# Tuning an antibody against the PLEKHA1 PH domain

The target is the PH domain of human pleckstrin homology domain-containing family A member 1 (PLEKHA1).

Target sequence: AVIKAGYCVKQGAVMKNWKRRYFQLDENTIGYFKSELEKEPLRVIPLKEVHKVQECKQSDIMMRDNLFEIVTTSRTFYVQADSPEEMHSWIKAVSGAIV

Starting antibody Fv, with heavy chain (HC) and light chain (LC) each numbered sequentially: VH: QVQLVQSGAEVKKPGSSVKVSCKASGYTFTGHYMHWVRQAPGQGLEWIGYIRPRTGKTEYNQKFKDKATITADESTNTAYMELSSLRSEDTAVYYCARTHMVGFYWGQGTLVTVSS VL: DIQMTQSPSTLSASVGDRVTITCSASSSVSNLHWYQQKPGKAPKLLIYTVDDLESGVPARFSGSGSGTEFTLTISSLQPDDFATYYCHQTDSLPFTFGQGTKVEVK

Here is the predicted structure of the unmutated complex.
Amino acid sequence: AVIKAGYCVKQGAVMKNWKRRYFQLDENTIGYFKSELEKEPLRVIPLKEVHKVQECKQSDIMMRDNLFEIVTTSRTFYVQADSPEEMHSWIKAVSGAIV
Amino acid sequence: QVQLVQSGAEVKKPGSSVKVSCKASGYTFTGHYMHWVRQAPGQGLEWIGYIRPRTGKTEYNQKFKDKATITADESTNTAYMELSSLRSEDTAVYYCARTHMVGFYWGQGTLVTVSS
Amino acid sequence: DIQMTQSPSTLSASVGDRVTITCSASSSVSNLHWYQQKPGKAPKLLIYTVDDLESGVPARFSGSGSGTEFTLTISSLQPDDFATYYCHQTDSLPFTFGQGTKVEVK
């Protein structure tokens, strides 16, 4: 069952460019798709590999508001929500799902 | 719906100033940077600068740092750009634009004509 | 400052033609966008971040490229596509645009 879903923008791993992605959180995973209409995710991250989710302190340097980070075993994902309220909602949802 | 509605066209004399407004609706005003871009008649696009409405922080293209002053009013969800010491070469359409996190979504533009 | 140079400046084409517009950057960029502008109107976002199509933009538009060389392609030009096209980089301040490519009726 989906806990939270919606569009965010994330920084790419290699090129460090910013791409819009459809994020989806359920009780076991957080992943993202190229769009809401795509059947296959671009990435699925088991929540047990997620160490923390927090507001990114470098948002002004990156010239982006509403930026949060998902810290995992393999890398840190930098994700931008559409509003401050949506950013905090994502942080709360993912942090709550990490049991 | 995100909307950026700009103030109407202005005709100004050289040496005067003008303040263009950009009223935002359909989103959290303080959650997004606001940019200004100009387009002289028959010419391309030039980025002027931005403001971060949450803090009032601005950045300017060096070409415009002594020409433009960008401000924002959180209580009315309105960004402003004031152009000073107007000259005929400042004649242009001035756009406000909000980032949609990746690219720009634009207001309708404000024509500023400077003539003697 | 990163200079963005478009080629050609003007392009004459017929409905149904495949149209290709190039954008060259003076240094490598990753956040490259394409806009369409018609006379008297504000620019409209077509392609963001090199190759991602903005919602509501027809599939005949596509983007490609990396580093310093980028391309906007219209696979089969339609009457609605006669306009001026701009590339735009948002990697570093000042943000800069290409000088524009006008696509006009042959």

All structures and outcomes here are computed predictions, and none has been confirmed by experiment.

## 1. What happens with LC S to G at position 30 and Y to R at position 48?

The design ranks about the same, so the starting sequence remains the template, the running best on which each trial builds. Glycine gives up LC S30's hydrogen bond to the backbone of target M15 and only grazes target N17. LC Y48 packs against and hydrogen-bonds to target R20, whereas arginine puts a like charge beside it. LC D52 also loses its salt bridge to target K19. The contacts do not explain why this costs so little.

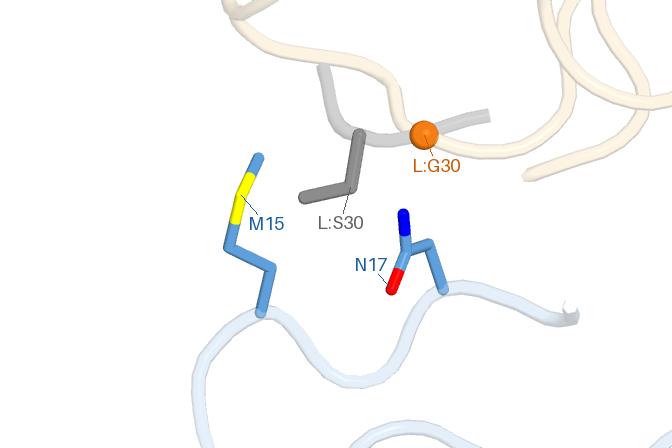
LC S to G at position 30 near target M15 and N17, with the old side chain gray, the new residue orange and target residues blue. In every panel, a dashed line is a polar contact in that particular model; a bond that most other predictions lack is treated as absent in the text.

## 2. How do LC Y to K at position 48 and D to R at position 52 fare?

They rank far worse and are dropped. The original residues engage target R20 and K19, respectively, but the variant cannot be placed reliably. Repulsion between the added positive charges and this basic patch is a plausible cause.

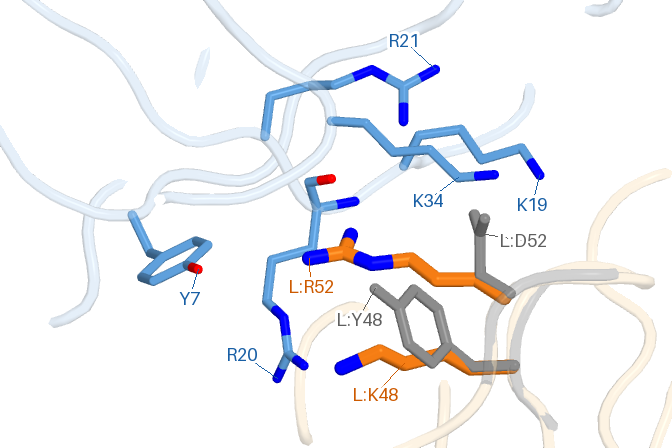
LC Y to K at position 48 and D to R at position 52, overlaid on the template's pose near target K19, R20 and R21.

## 3. What about HC Y to R at position 33 with LC T to Y at position 49?

This pair is predicted to bind far more tightly and enters the template. HC Y33 hydrogen-bonds to target D60, while arginine forms salt bridges with both D60 and D65, adds a backbone hydrogen bond to D65 and still rests against target M63. HC R52 gives up its own bridge to target D65.

The larger LC Y49 reaches across target V9, W18, K19 and R64, hydrogen-bonding to R64. Better charge matching and fuller packing could both contribute, and the trial does not separate them.

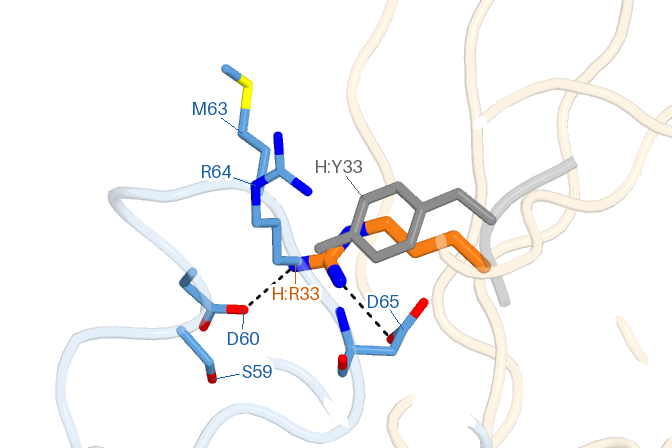
HC Y to R at position 33 among target D60, M63, R64 and D65.

## 4. What follows from HC R to F at position 33 and LC Y to F at position 49?

The result ranks far worse, and the template stands. HC F33 lies against target M63, R64 and D65 but cannot form salt bridges. LC F49 keeps much of tyrosine's packing but, lacking the hydroxyl, loses contact with target R64. Aromatic bulk alone seems insufficient at one or both sites.

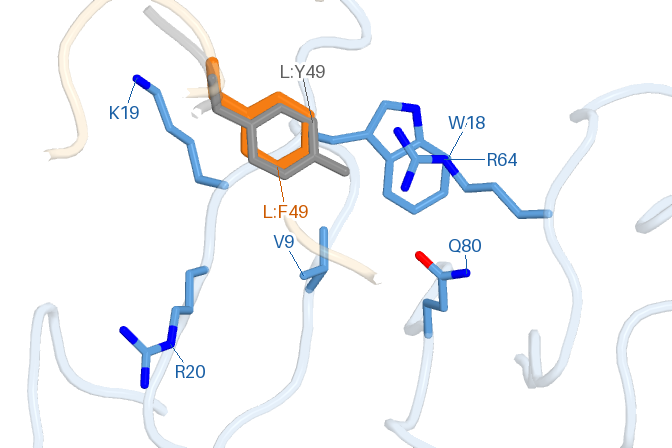
LC Y to F at position 49 beside target V9, W18, K19 and R64.

## 5. How do LC T to Q at position 90 and F to I at position 95 compare?

The ranking hardly moves, and neither is kept. Either residue at LC 90 only brushes target M63. Isoleucine loses the packing of LC F95 against that methionine, suggesting that this contact is dispensable.

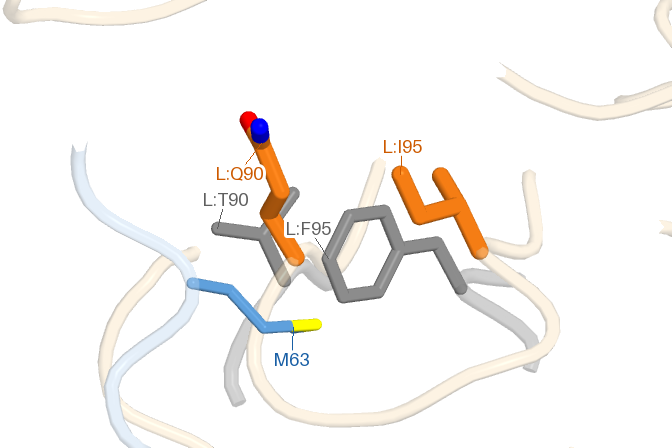
LC T to Q at position 90 and F to I at position 95 near target M63.

## 6. What comes of HC H to N at position 100 and F to W at position 104?

Together they are expected to help, and both join the template. HC H100 packs against and hydrogen-bonds to target D82, which asparagine scarcely reaches. Neither residue at HC 104 touches the target consistently. The contacts do not account for the gain, though an effect on the shape of this loop, CDR-H3, is possible.

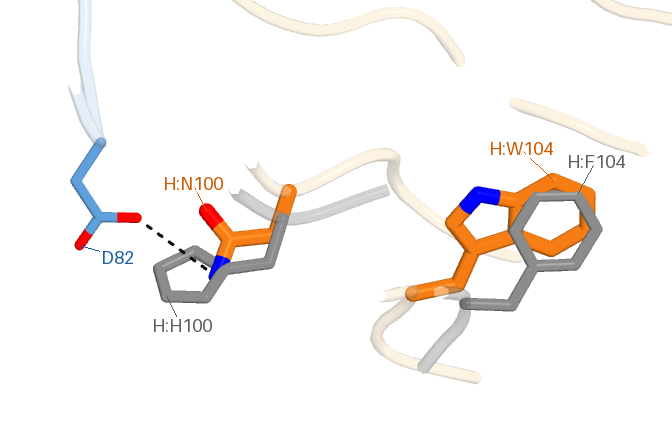
HC H to N at position 100 and F to W at position 104, with target D82.

## 7. Where do LC Y to Q at position 48 and D to T at position 51 lead?

Predicted binding is far weaker, so both are discarded. Glutamine still leans on target R20 but lacks tyrosine's hydrogen bond. Threonine removes the LC D51 salt bridge to target K19, which also loses its bridge to LC D52 and its backbone hydrogen bond with LC Y49. A loosened hold on that lysine may explain the drop.

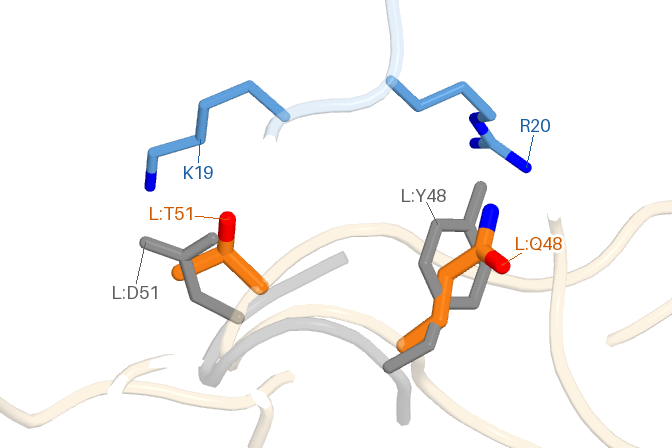
LC Y to Q at position 48 and D to T at position 51 beside target K19 and R20.

## 8. What do HC R to L at position 33 and R to I at position 52 do?

They are expected to hurt badly and are left behind. HC L33 retains the backbone hydrogen bond to target D65, but the arginines' salt bridges to the target's D60 and D65 patch disappear. Hydrocarbon side chains appear to be poor partners for these carboxylates.

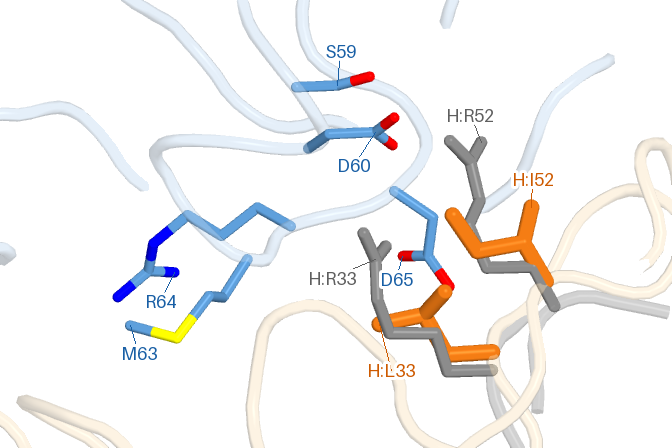
HC R to L at position 33 and R to I at position 52 near target D60, M63 and D65.

## 9. How about HC G to R at position 31 and H to Q at position 32?

This variant ranks far worse and is set aside. In the template, HC G31 makes a backbone hydrogen bond to target N66, and HC H32 skims the surface around target D82 and P84. The variant has no dependable pose, so crowding from the long arginine is only a guess.

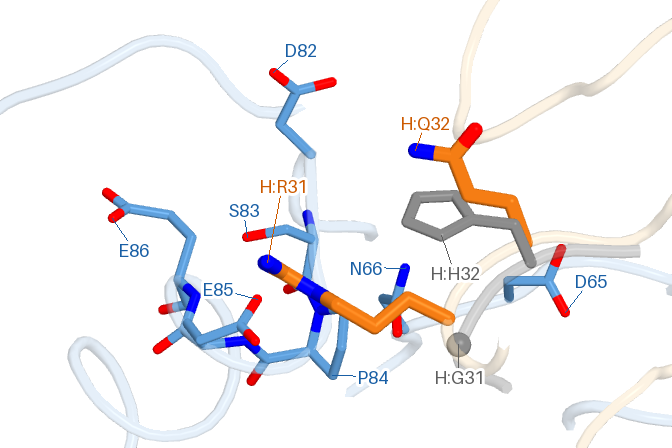
HC G to R at position 31 and H to Q at position 32, overlaid on the template's pose near target N66, D82 and P84.

## 10. What is the effect of HC R to H at position 98 and M to L at position 101?

The design is predicted to bind much more weakly, leaving the template unchanged. Leucine keeps most of methionine's packing, trading target Y7 for A81, and HC 98 makes no lasting target contact either way. So modest a shift does not readily explain the loss. Flexible methionine may fit better, or HC R98 may support the loop.

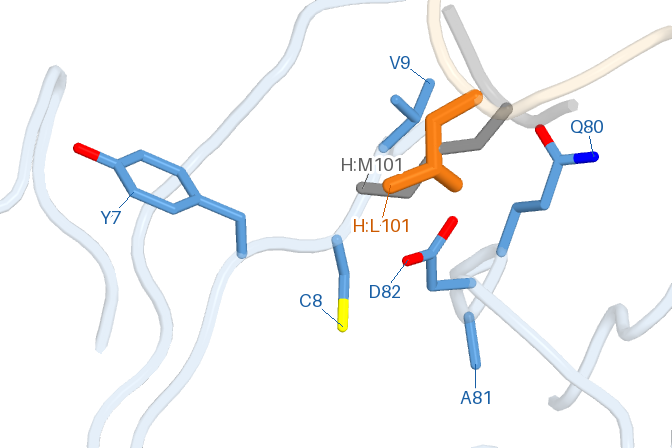
HC M to L at position 101 among target Y7, C8, V9, Q80, A81 and D82.

## 11. How does HC R to L at position 33 fare with LC D to R at position 91?

It ranks far worse, and neither substitution stays. Leucine again forfeits the salt bridges to target D60 and D65, and HC R52 picking up D65 does not rescue the design. LC 91 loses its faint touch on target M63, while LC N31 loses its hydrogen bond to target R64.

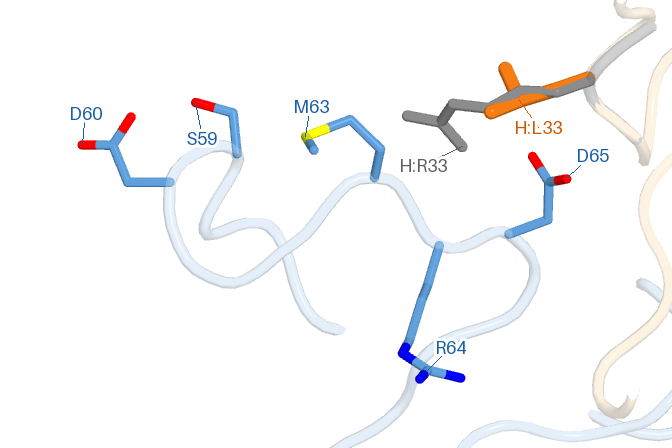
HC R to L at position 33 beside target D60, M63, R64 and D65.

## 12. What happens with HC H to K at position 32 and LC F to W at position 95?

A far worse ranking leaves the template in place. HC H32 sits lightly against the target and LC F95 rests on target M63, but their replacements cannot be located with confidence. Either could be responsible, although both trials that alter HC H32 so far lack a reliable pose.

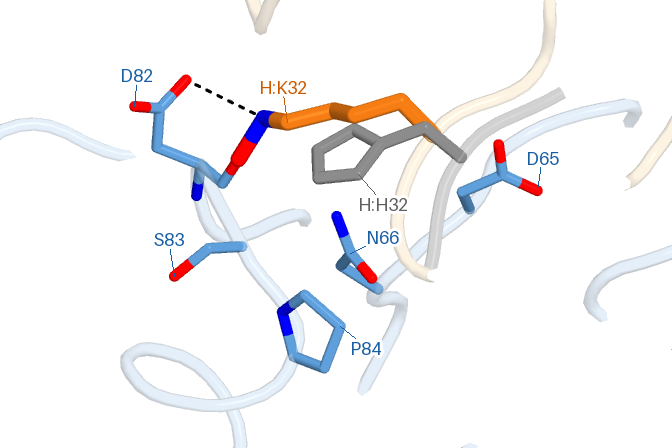
HC H to K at position 32, overlaid on the template's pose near target D65, N66, D82 and P84.

## 13. What about LC T to Q at position 90 with F to L at position 95?

Predicted binding is essentially unchanged, and the template stays. LC Q90 just reaches target M63, and leucine packs against that methionine as phenylalanine does. An aromatic ring seems optional at LC 95.

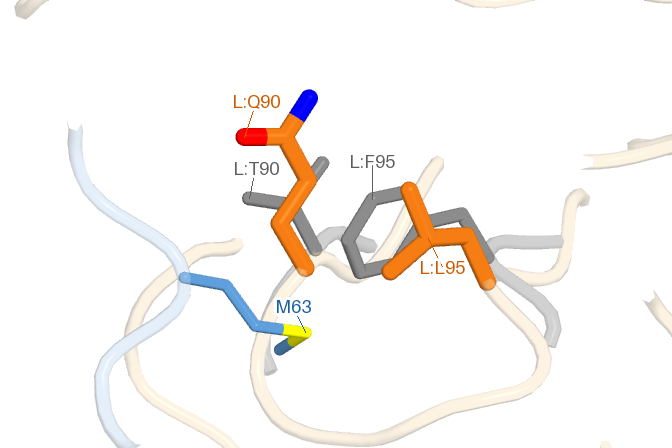
LC T to Q at position 90 and F to L at position 95 near target M63.

## 14. How do LC Y to F at position 48 and D to Q at position 52 perform?

They rank better and become part of the template. Phenylalanine loses the hydrogen bond to target R20 but keeps a ring against it. Glutamine trades the salt bridge with target K19 for packing along K19 and R20 and a hydrogen bond to the R20 backbone. LC Y49 also gains packing against target R64. The new contacts may outweigh those lost, though neither substitution is tested alone.

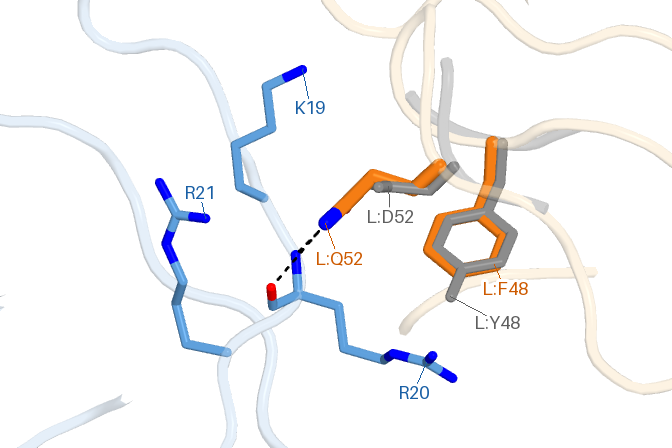
LC Y to F at position 48 and D to Q at position 52 beside target K19, R20 and R21.

## 15. What comes of HC R to K at position 33 and LC Y to H at position 49?

The pair is expected to hurt greatly and is not kept. Despite its positive charge, lysine does not reproduce arginine's salt bridges to target D60 and D65, perhaps because it lacks the broad guanidinium group. Histidine still hydrogen-bonds to target R64, but its smaller ring no longer packs against R64 or K19.

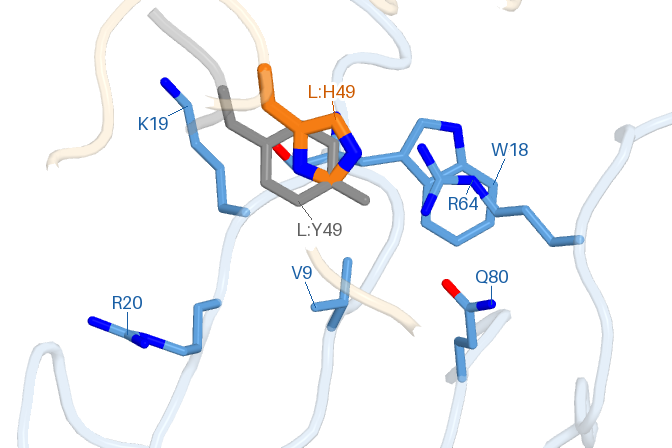
LC Y to H at position 49 among target V9, W18, K19 and R64.

## 16. Where do HC R to I at position 33 and LC D to T at position 91 land?

They rank worse, so the template holds. Isoleucine keeps the backbone hydrogen bond to target D65 but loses the salt bridges and the packing against target M63. LC T91 grazes that methionine much as aspartate does, and LC N31 loses its hydrogen bond to target R64.

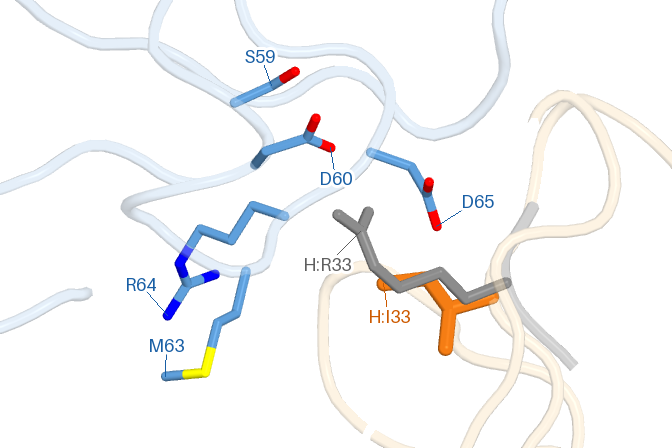
HC R to I at position 33 near target D60, M63, R64 and D65.

## 17. What does HC R to I at position 33 do alongside HC N to H at position 100?

This combination is predicted to bind more weakly and is not adopted. Histidine regains its hydrogen bond to target D82, and HC R52 bridges to target D65. These gains apparently fail to replace the contacts of HC R33.

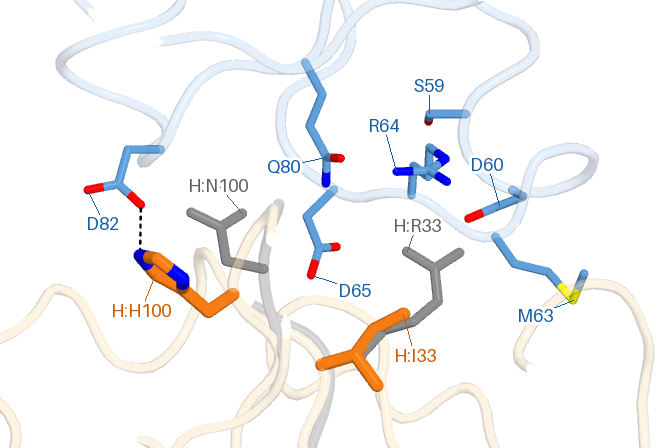
HC R to I at position 33 and N to H at position 100, with target D60, D65 and D82.

## What this target wants from a binder

The best design comes from trial 14 and ranks far better than the start, with a confidently predicted interface. It carries HC R33, N100 and W104, together with LC F48, Y49 and Q52.

Final sequence: VH: QVQLVQSGAEVKKPGSSVKVSCKASGYTFTGHRMHWVRQAPGQGLEWIGYIRPRTGKTEYNQKFKDKATITADESTNTAYMELSSLRSEDTAVYYCARTNMVGWYWGQGTLVTVSS VL: DIQMTQSPSTLSASVGDRVTITCSASSSVSNLHWYQQKPGKAPKLLIFYVDQLESGVPARFSGSGSGTEFTLTISSLQPDDFATYYCHQTDSLPFTFGQGTKVEVK

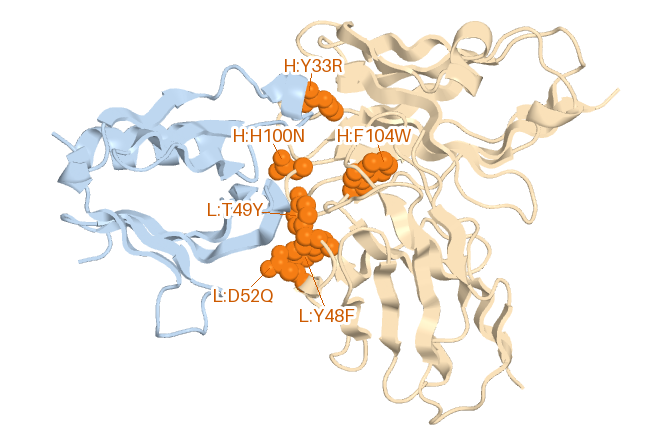
The final complex, with the target pale blue, the binder pale orange and side chains that differ from the start as orange spheres.

The predictions favor arginine facing the target's acidic patch, with HC R33 bridging D60 and D65 and HC R52 joining it at D60. Every variant that replaces HC R33 ranks worse, even with lysine, although each carries a second substitution. They also favor tyrosine at LC 49, which combines broad packing over target V9, W18 and K19 with a hydrogen bond to target R64.

Around target K19 and R20, the preferred arrangement is an aromatic ring at LC 48, aspartate at LC 51 and glutamine at LC 52. In CDR-H3, it is HC M101 lying across target Y7, C8 and V9, supported perhaps by HC R98, N100 and W104. LC 90 tolerates glutamine, and LC 95 accepts leucine or isoleucine.

The predictions argue against hydrophobic replacements at HC 33, positive charges at both LC 48 and 52, and long basic side chains at HC 31 or 32. Because all substitutions come in pairs, these preferences are firmer for the combinations than for any single residue.